The target is a TauD/TfdA-like domain-containing protein from Bacteroidota: MKDATLYSTLSWQDQLSNQGYCYLPNQTDAQLDEILNVLGQVIQETDVIADAKSPNLVTSDQALDFHTDNHLARYIVWYCQQPAPKGGMSLLCDAELVYAQLNEEEKNLLSKIHVYEHKVFPENRNSNPIVRETGGQRKFYYSFWLARKKYREMPVFKHWCNLIKATPAIKIHLKQHDTLVIDNHRMFHGRTAIEGNRFLKRYWLSLNAE

The starting design is a 68-residue minibinder: MKTIFEDDDFLVTKEIDDDGEEIIHVFFKKDGKIVGGESLFPKLLSATFKSKNTTVEIDKEGVKIIKN

Backbone model:
Amino acid sequence: MKDATLYSTLSWQDQLSNQGYCYLPNQTDAQLDEILNVLGQVIQETDVIADAKSPNLVTSDQALDFHTDNHLARYIVWYCQQPAPKGGMSLLCDAELVYAQLNEEEKNLLSKIHVYEHKVFPENRNSNPIVRETGGQRKFYYSFWLARKKYREMPVFKHWCNLIKATPAIKIHLKQHDTLVIDNHRMFHGRTAIEGNRFLKRYWLSLNAE
Amino acid sequence: MKTIFEDDDFLVTKEIDDDGEEIIHVFFKKDGKIVGGESLFPKLLSATFKSKNTTVEIDKEGVKIIKN
Repeated sequence: MKDATLYSTLSWQDQLSNQGYCYLPNQTDAQLDEILNVLGQVIQETDVIADAKSPNLVTSDQALDFHTDNHLARYIVWYCQQPAPKGGMSLLCDAELVYAQLNEEEKNLLSKIHVYEHKVFPENRNSNPIVRETGGQRKFYYSFWLARKKYREMPVFKHWCNLIKATPAIKIHLKQHDTLVIDNHRMFHGRTAIEGNRFLKRYWLSLNAE
Repeated sequence: MKTIFEDDDFLVTKEIDDDGEEIIHVFFKKDGKIVGGESLFPKLLSATFKSKNTTVEIDKEGVKIIKN
């Protein structure tokens, strides 16, 4: 099939490892449970509803620019219960592709810029560098609405934000029971504006304790 | 950290971060327990959080609570 991607013949796990995400159409509840079990330990499950019927909504009426979720989540899984009638496209940006456009000085400076952590509980106080290497693996953490004031005006931070905007996005339209898996330490995600109702289940997964 | 608003659905707090800038936290409640949350600098993002009973609107001008 001439339209197949380079990774389309690999297992979903190898696709995730190679490109940082995997789109799995039309999964049953049992198939979803197996995916979650393979990925690790579910540390949070959230109903993501476009209209304000749940306290778990971040915003119900706007596009959401590229960001990562809480850094404790290695993987994020979305399972679509009800797709939006209009909009609500999932957008992905591979932070490795953005990072590769920086020179070594810029990479070094970026590693010293910290972003405020999403709080889950009031007692959480945390920040993470935009990029760090741990155990030979590079990890990213970024949210433009949590960028600290002292860093926003730095040329490297502005350049980073501009490169994110300029890097072509991956666009995925989730249909009912479609599943999207991302590496939350590599892929920035966002969405287009939503009209109407949409209902996704979102799972945050950590690696199993080792 | 200072509580701005709390009901059955939300706990909204504010604090001044290390750089002297105001950050807003919105914590989501279910069955009397906090189950998640979001944080934002209002200068950088306007956001709306809705439940069946309550809407929390945040922008550069502040936090607005609307009972539905």

The site consists mostly of target loops. These offer aromatic and nonpolar surface at Phe121, Trp145 and Leu146, and positive charge at Lys119, Arg125 and Arg148. A target strand supplies Tyr116, and a helix adds Lys149, Lys150 and Arg152.

All structures and effects here are computed, not measured, with each effect reflecting how a modelled interface is rated. Each variant makes replacements in the working design, the best binder so far, and is compared with it.

## Variant 1

Problem: Binder Phe10 grazes target Pro55, and binder Leu40 rests against target Trp145. What do Phe10Trp and Leu40Asn do?

Solution: The predicted effect is strongly negative, and no reliable binding pose emerges. Lost nonpolar packing at position 40 or added bulk at position 10 could be responsible.

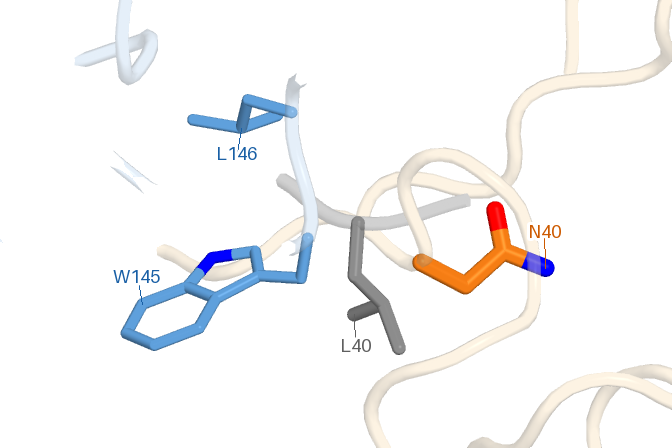
Leu40Asn is overlaid on the earlier pose, with the old side chain gray, the new one orange, and target Trp145 and Leu146 blue. The close-ups each come from a single predicted structure, whose polar contacts are dashed; the text follows the consensus of the predictions, so the two can differ.

## Variant 2

Problem: Binder Lys52 just reaches target Ala52 and Lys53. Does Lys52Asn matter?

Solution: The predicted effect is neutral, so the starting design stays. Asparagine finds no lasting contact, and lysine probably contributed little.

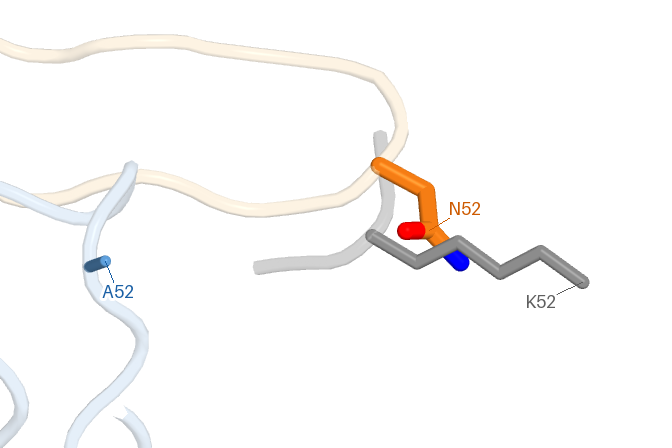
Lys52Asn is shown with target Ala52.

## Variant 3

Problem: Binder Phe41 lies against target Leu146 and Ala147 and shares a backbone hydrogen bond with target Trp145. Binder Ser46 has no stable partner. What follows from Phe41Val and Ser46Pro?

Solution: A strongly negative effect is predicted, and the binder cannot be placed reliably. Losing the ring may cost packing, while proline may distort the loop.

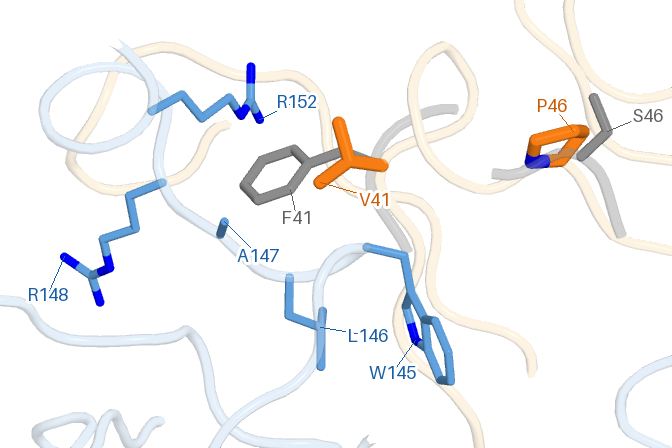
Phe41Val and Ser46Pro are overlaid on the earlier pose near target Trp145, Leu146 and Ala147.

## Variant 4

Problem: Binder Glu15 forms a salt bridge with target Arg125, and binder Ser39 hydrogen-bonds to target Lys119 and Trp145. How do Glu15Arg and Ser39Val fare?

Solution: The prediction hardly moves, and neither is kept. Arg15 brushes target Tyr116 and Val39 meets target Leu146, while contacts with target Lys119, Pro122 and Arg148 drop away elsewhere. New packing may offset the losses.

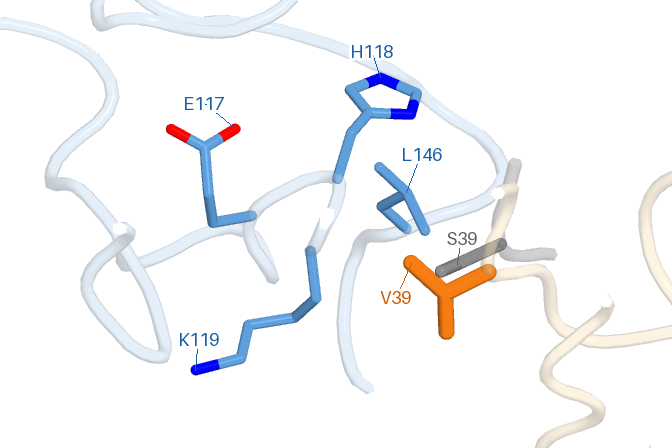
Ser39Val appears among target His118, Lys119 and Leu146.

## Variant 5

Problem: Binder Gly36 skims target Gln44 and Val120, as binder Lys52 does target Ala52 and Lys53. What happens with Gly36Ser and Lys52Asn?

Solution: The predicted effect is positive, and both enter the working design. Ser36 lightly touches target Gln44, Thr46 and Arg202, and Asn52 settles against target Pro55. The backbone of binder Ser46 gains a hydrogen bond to target Gln62, although binder Lys43 nears the like-charged target Arg152. Since Lys52Asn alone is neutral, the gain probably needs the serine.

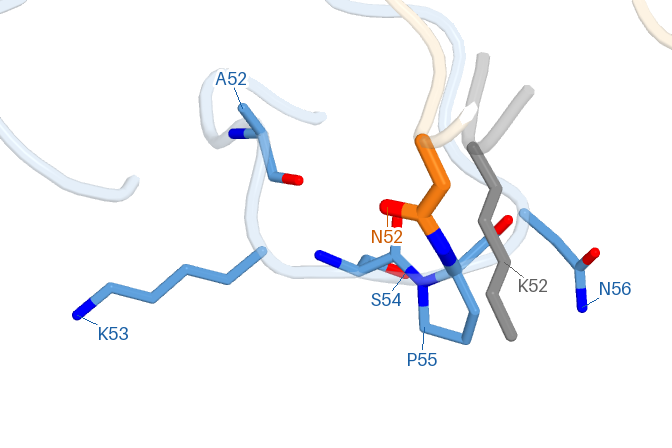
Lys52Asn is drawn beside target Ala52 through Asn56.

## Variant 6

Problem: Binder Asp18 now only grazes target Tyr116 and Arg148, while binder Ile23 leans on that tyrosine. What about Asp18Glu with Ile23Leu?

Solution: The pair has a positive predicted effect and is carried forward. Glu18 lies along target Arg148 in a salt bridge, and Leu23 keeps the tyrosine contact. Glutamate's longer reach is a plausible cause, though neither replacement is tested alone.

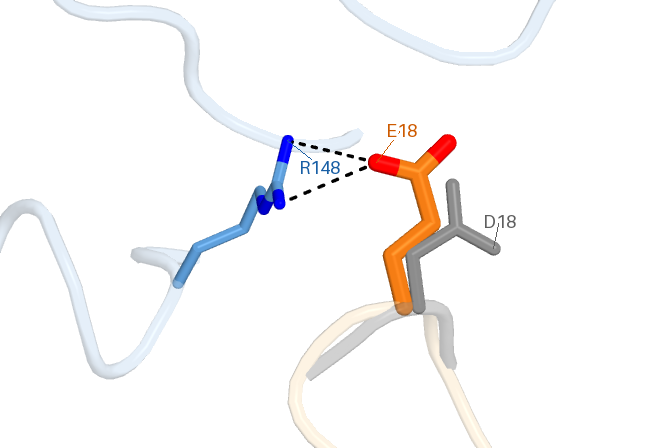
Asp18Glu is shown with target Arg148.

## Variant 7

Problem: Binder Phe41 now contacts target Tyr116, Leu146, Ala147 and Arg148, and binder Asn52 hydrogen-bonds to target Pro55. What do Phe41Val and Asn52Arg do?

Solution: The predicted effect is strongly negative. Val41 touches only target Tyr116 and Trp145, Arg52 just reaches target Asn56, and binder Asp19 loses its salt bridge to target Arg148. Both replacements may contribute.

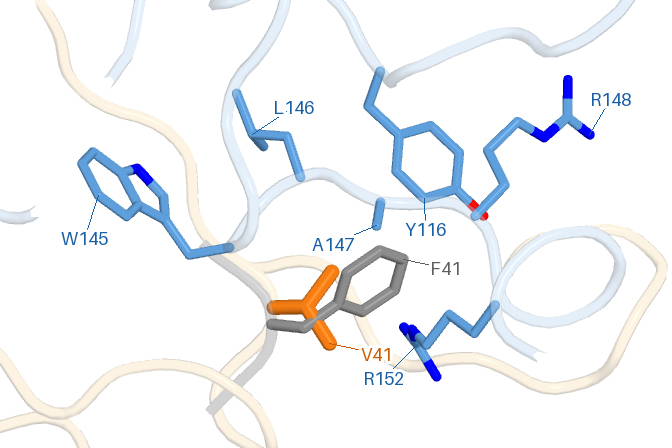
Phe41Val appears with target Tyr116 and Trp145 through Arg148.

## Variant 8

Problem: Binder Leu45 sits against target Trp145. How does Leu45Met compare?

Solution: The predicted effect is neutral, and leucine stays. Methionine covers the same tryptophan, and binder Lys50 picks up target Pro55. Either nonpolar chain seems adequate.

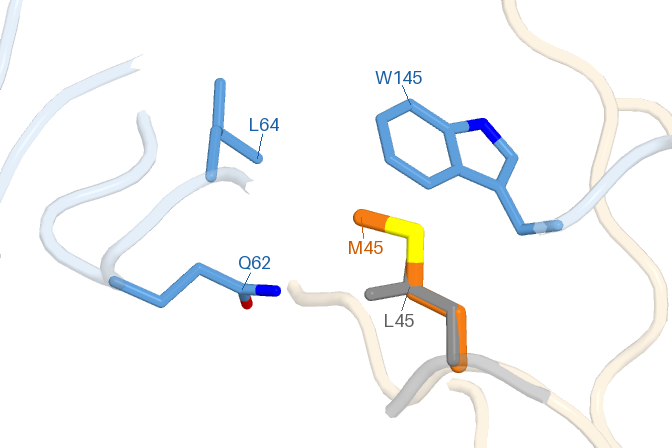
Leu45Met is drawn near target Gln62, Leu64 and Trp145.

## Variant 9

Problem: Binder Glu21 touches target Lys149 and pairs with target Arg152, while binder Ser39 hydrogen-bonds to target Lys119 and Trp145. What follows from Glu21Asp and Ser39Leu?

Solution: Their predicted effect is strongly negative. Asp21 keeps the lysine contact but loses the salt bridge. Leu39 trades its hydrogen bonds for packing against target His118 and Leu146, and binder His25 and Phe27 leave target Lys119. Aspartate may be too short, or leucine too bulky where valine was tolerated.

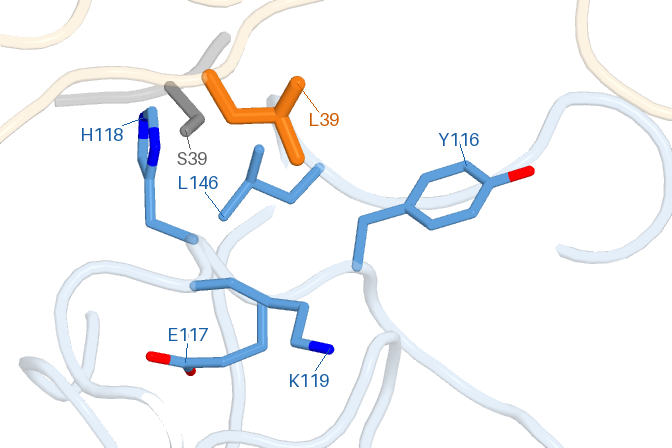
Ser39Leu is shown among target His118, Lys119 and Leu146.

## Variant 10

Problem: Binder Phe28 currently has no consistent target contact. Does Phe28Leu change anything?

Solution: The predicted effect is negligible, so phenylalanine remains. Binder Leu28 and Phe49 reach target Leu57, but packing on target Arg148 and Lys150 slips elsewhere, perhaps cancelling the gain.

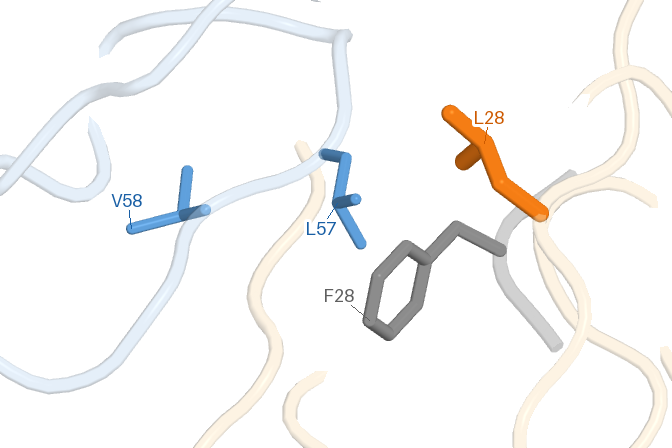
Phe28Leu appears beside target Leu57 and Val58.

## Variant 11

Problem: Binder Asp19 pairs with target Arg148 and touches target Lys149 and Lys150. Binder Leu44 nestles against target Phe144, Trp145 and Arg152. How do Asp19Gln and Leu44Met fare?

Solution: A large negative effect is predicted. Met44 keeps the same partners, whereas Gln19 hydrogen-bonds to the backbone of target Lys150 and forfeits the salt bridge. Hydrogen bonds to target Tyr116 and Val58 also vanish. Removing an acid beside this basic patch is the likelier cause, though methionine may share the blame.

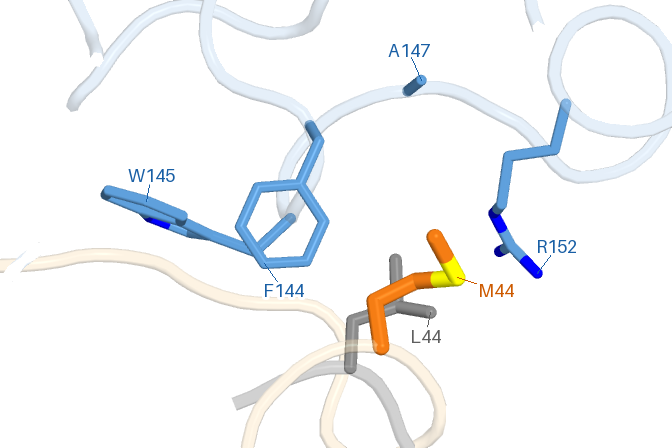
Leu44Met is drawn with target Phe144, Trp145 and Arg152.

## Variant 12

Problem: Binder Asn52 rests on target Pro55 and hydrogen-bonds to its backbone. What does Asn52Asp do?

Solution: The predicted effect is neutral, and asparagine is retained. Aspartate keeps the proline contact without the hydrogen bond, suggesting that this bond matters little.

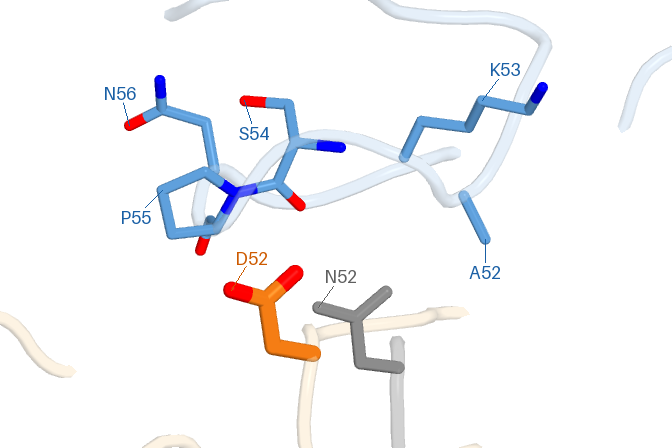
Asn52Asp is shown alongside target Ala52 through Asn56.

## Variant 13

Problem: Binder Glu21 pairs with target Arg152, and binder Phe41 contacts target Tyr116 and Leu146 through Arg148. What happens with Glu21Lys and Phe41Trp?

Solution: The predicted effect is strongly negative, leaving no trustworthy pose to inspect. The basic helix may repel lysine, and tryptophan may be too large.

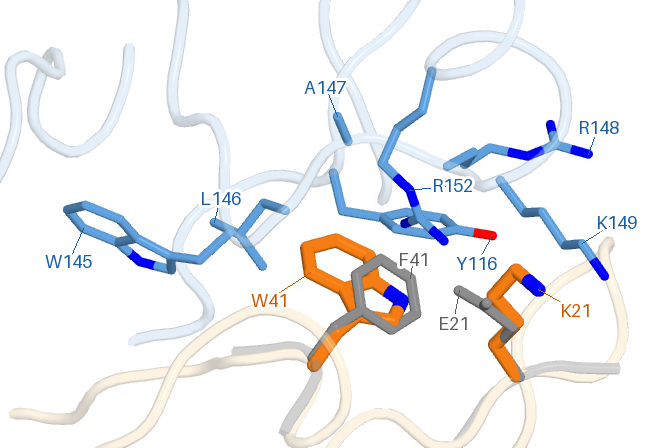
Glu21Lys and Phe41Trp are overlaid on the earlier pose near target Tyr116, Trp145, Lys149 and Arg152.

## Variant 14

Problem: Binder Glu38 hydrogen-bonds to target His118 and Trp145. How does Glu38Phe compare?

Solution: A positive effect is predicted, and Phe38 joins the working design. Its ring packs against both former partners. Binder Glu15 regains its salt bridge to target Arg125, and the backbone of binder Ser39 bonds to target His118, though a backbone bond to target Val58 goes. These aromatic neighbours apparently suit a ring better than a charge.

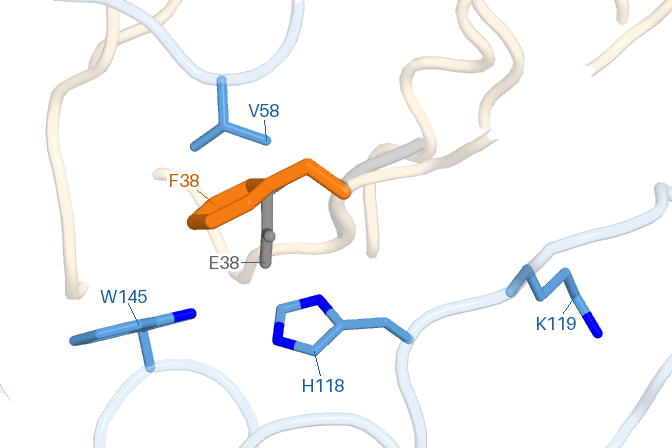
Glu38Phe appears with target Val58, His118, Lys119 and Trp145.

## Variant 15

Problem: Binder Phe41 still spans target Tyr116 and Leu146 through Arg148. What does Phe41Val do alone?

Solution: The predicted effect is negative. Valine keeps target Tyr116 and the backbone bond to target Trp145 but loses the other packing, and the salt bridges of binder Glu15 and Asp19 disappear. It is probably too small to fill the space.

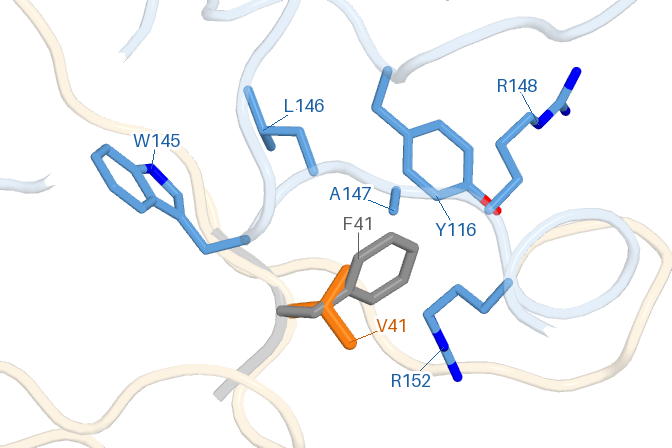
Phe41Val is drawn among target Tyr116, Trp145, Leu146 and Arg148.

## Variant 16

Problem: Binder Phe41 has those same partners, and binder Leu45 touches target Trp145. What if Phe41Val comes with Leu45Lys?

Solution: Here too the predicted effect is negative. Val41 loses target Leu146 through Arg148, while Lys45 still lies against target Trp145, presumably through its hydrocarbon stem. Valine alone gives a similar outcome, so it likely explains the decline.

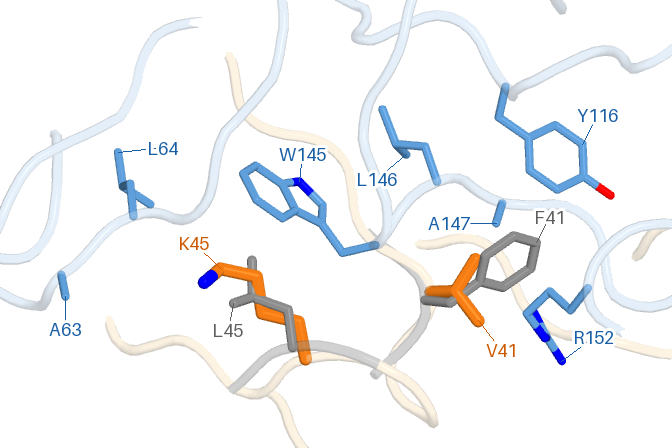
Phe41Val and Leu45Lys are shown with target Leu64, Tyr116 and Trp145.

## Variant 17

Problem: Binder Leu11 brushes target Pro122, and binder Phe41 covers target Tyr116 and Leu146 through Arg148. How do Leu11Phe and Phe41Trp fare?

Solution: Together they have a strongly negative predicted effect. Phe11 finds no stable partner. Trp41 keeps the old contacts and adds packing on target Trp145, but binder Asp17 loses target Tyr116 and binder Met1 loses target Lys119. The larger ring may displace its neighbours, though Phe11 could also disturb the binder.

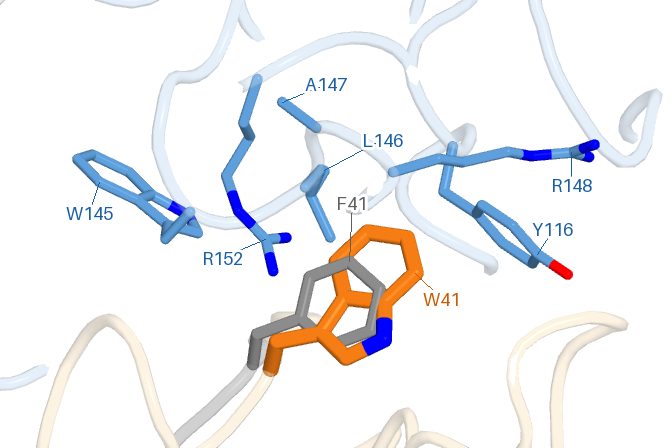
Phe41Trp appears with target Tyr116 and Trp145 through Arg148.

## Variant 18

Problem: Binder Glu61 sits in a loop without lasting target contact. What does Glu61Val do?

Solution: Essentially no change is predicted, and glutamate stays. Valine finds no partner either, as expected away from the interface.

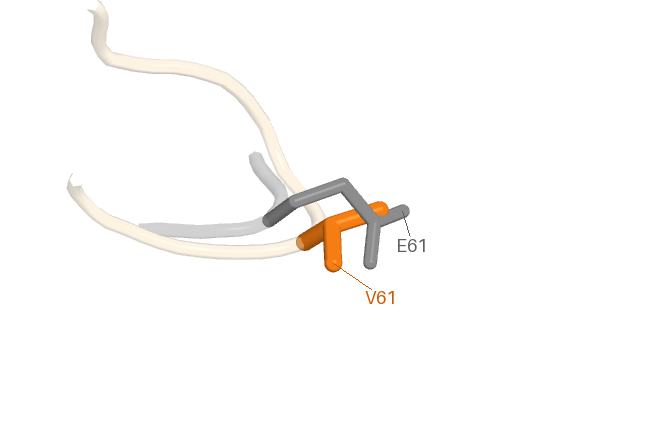
Glu61Val is shown with no target residue close enough to draw.

## What the target wants

The best design overall carries Asp18Glu, Ile23Leu, Gly36Ser, Glu38Phe and Lys52Asn: MKTIFEDDDFLVTKEIDEDGEELIHVFFKKDGKIVSGFSLFPKLLSATFKSNNTTVEIDKEGVKIIKN

Its interface is modelled with confidence, and the predicted effect relative to the start is strongly positive.

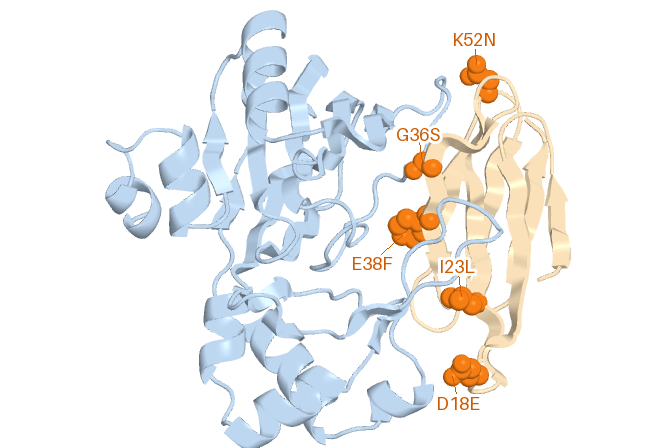
The final complex shows the target in pale blue, the binder in pale orange, and the replaced side chains as orange spheres.

The predictions favor a nonpolar centre around target Trp145, built from binder Phe38, Phe41, Leu44 and Leu45. Position 38 does better with phenylalanine than glutamate. Position 41 also favors phenylalanine: valine falls short even alone, and tryptophan fares badly in both pairings tried. Position 45 accepts methionine.

Around that centre, they favor acids at binder positions 18, 19 and 21, facing the target's basic stretch from Arg148 to Arg152, with glutamate's reach apparently useful at 18 and 21. Binder Asp17 and Leu23 hold target Tyr116, binder Phe27 covers target Lys119 through Pro122, and small serines at binder positions 36 and 39 supply hydrogen bonds.

The predictions argue against shrinking binder Phe41. Less firmly, because the evidence comes from paired replacements, they discourage enlarging it, neutralizing binder Asp19, shortening binder Glu21 or reversing its charge, and placing leucine at binder position 39, asparagine at 40 or proline at 46.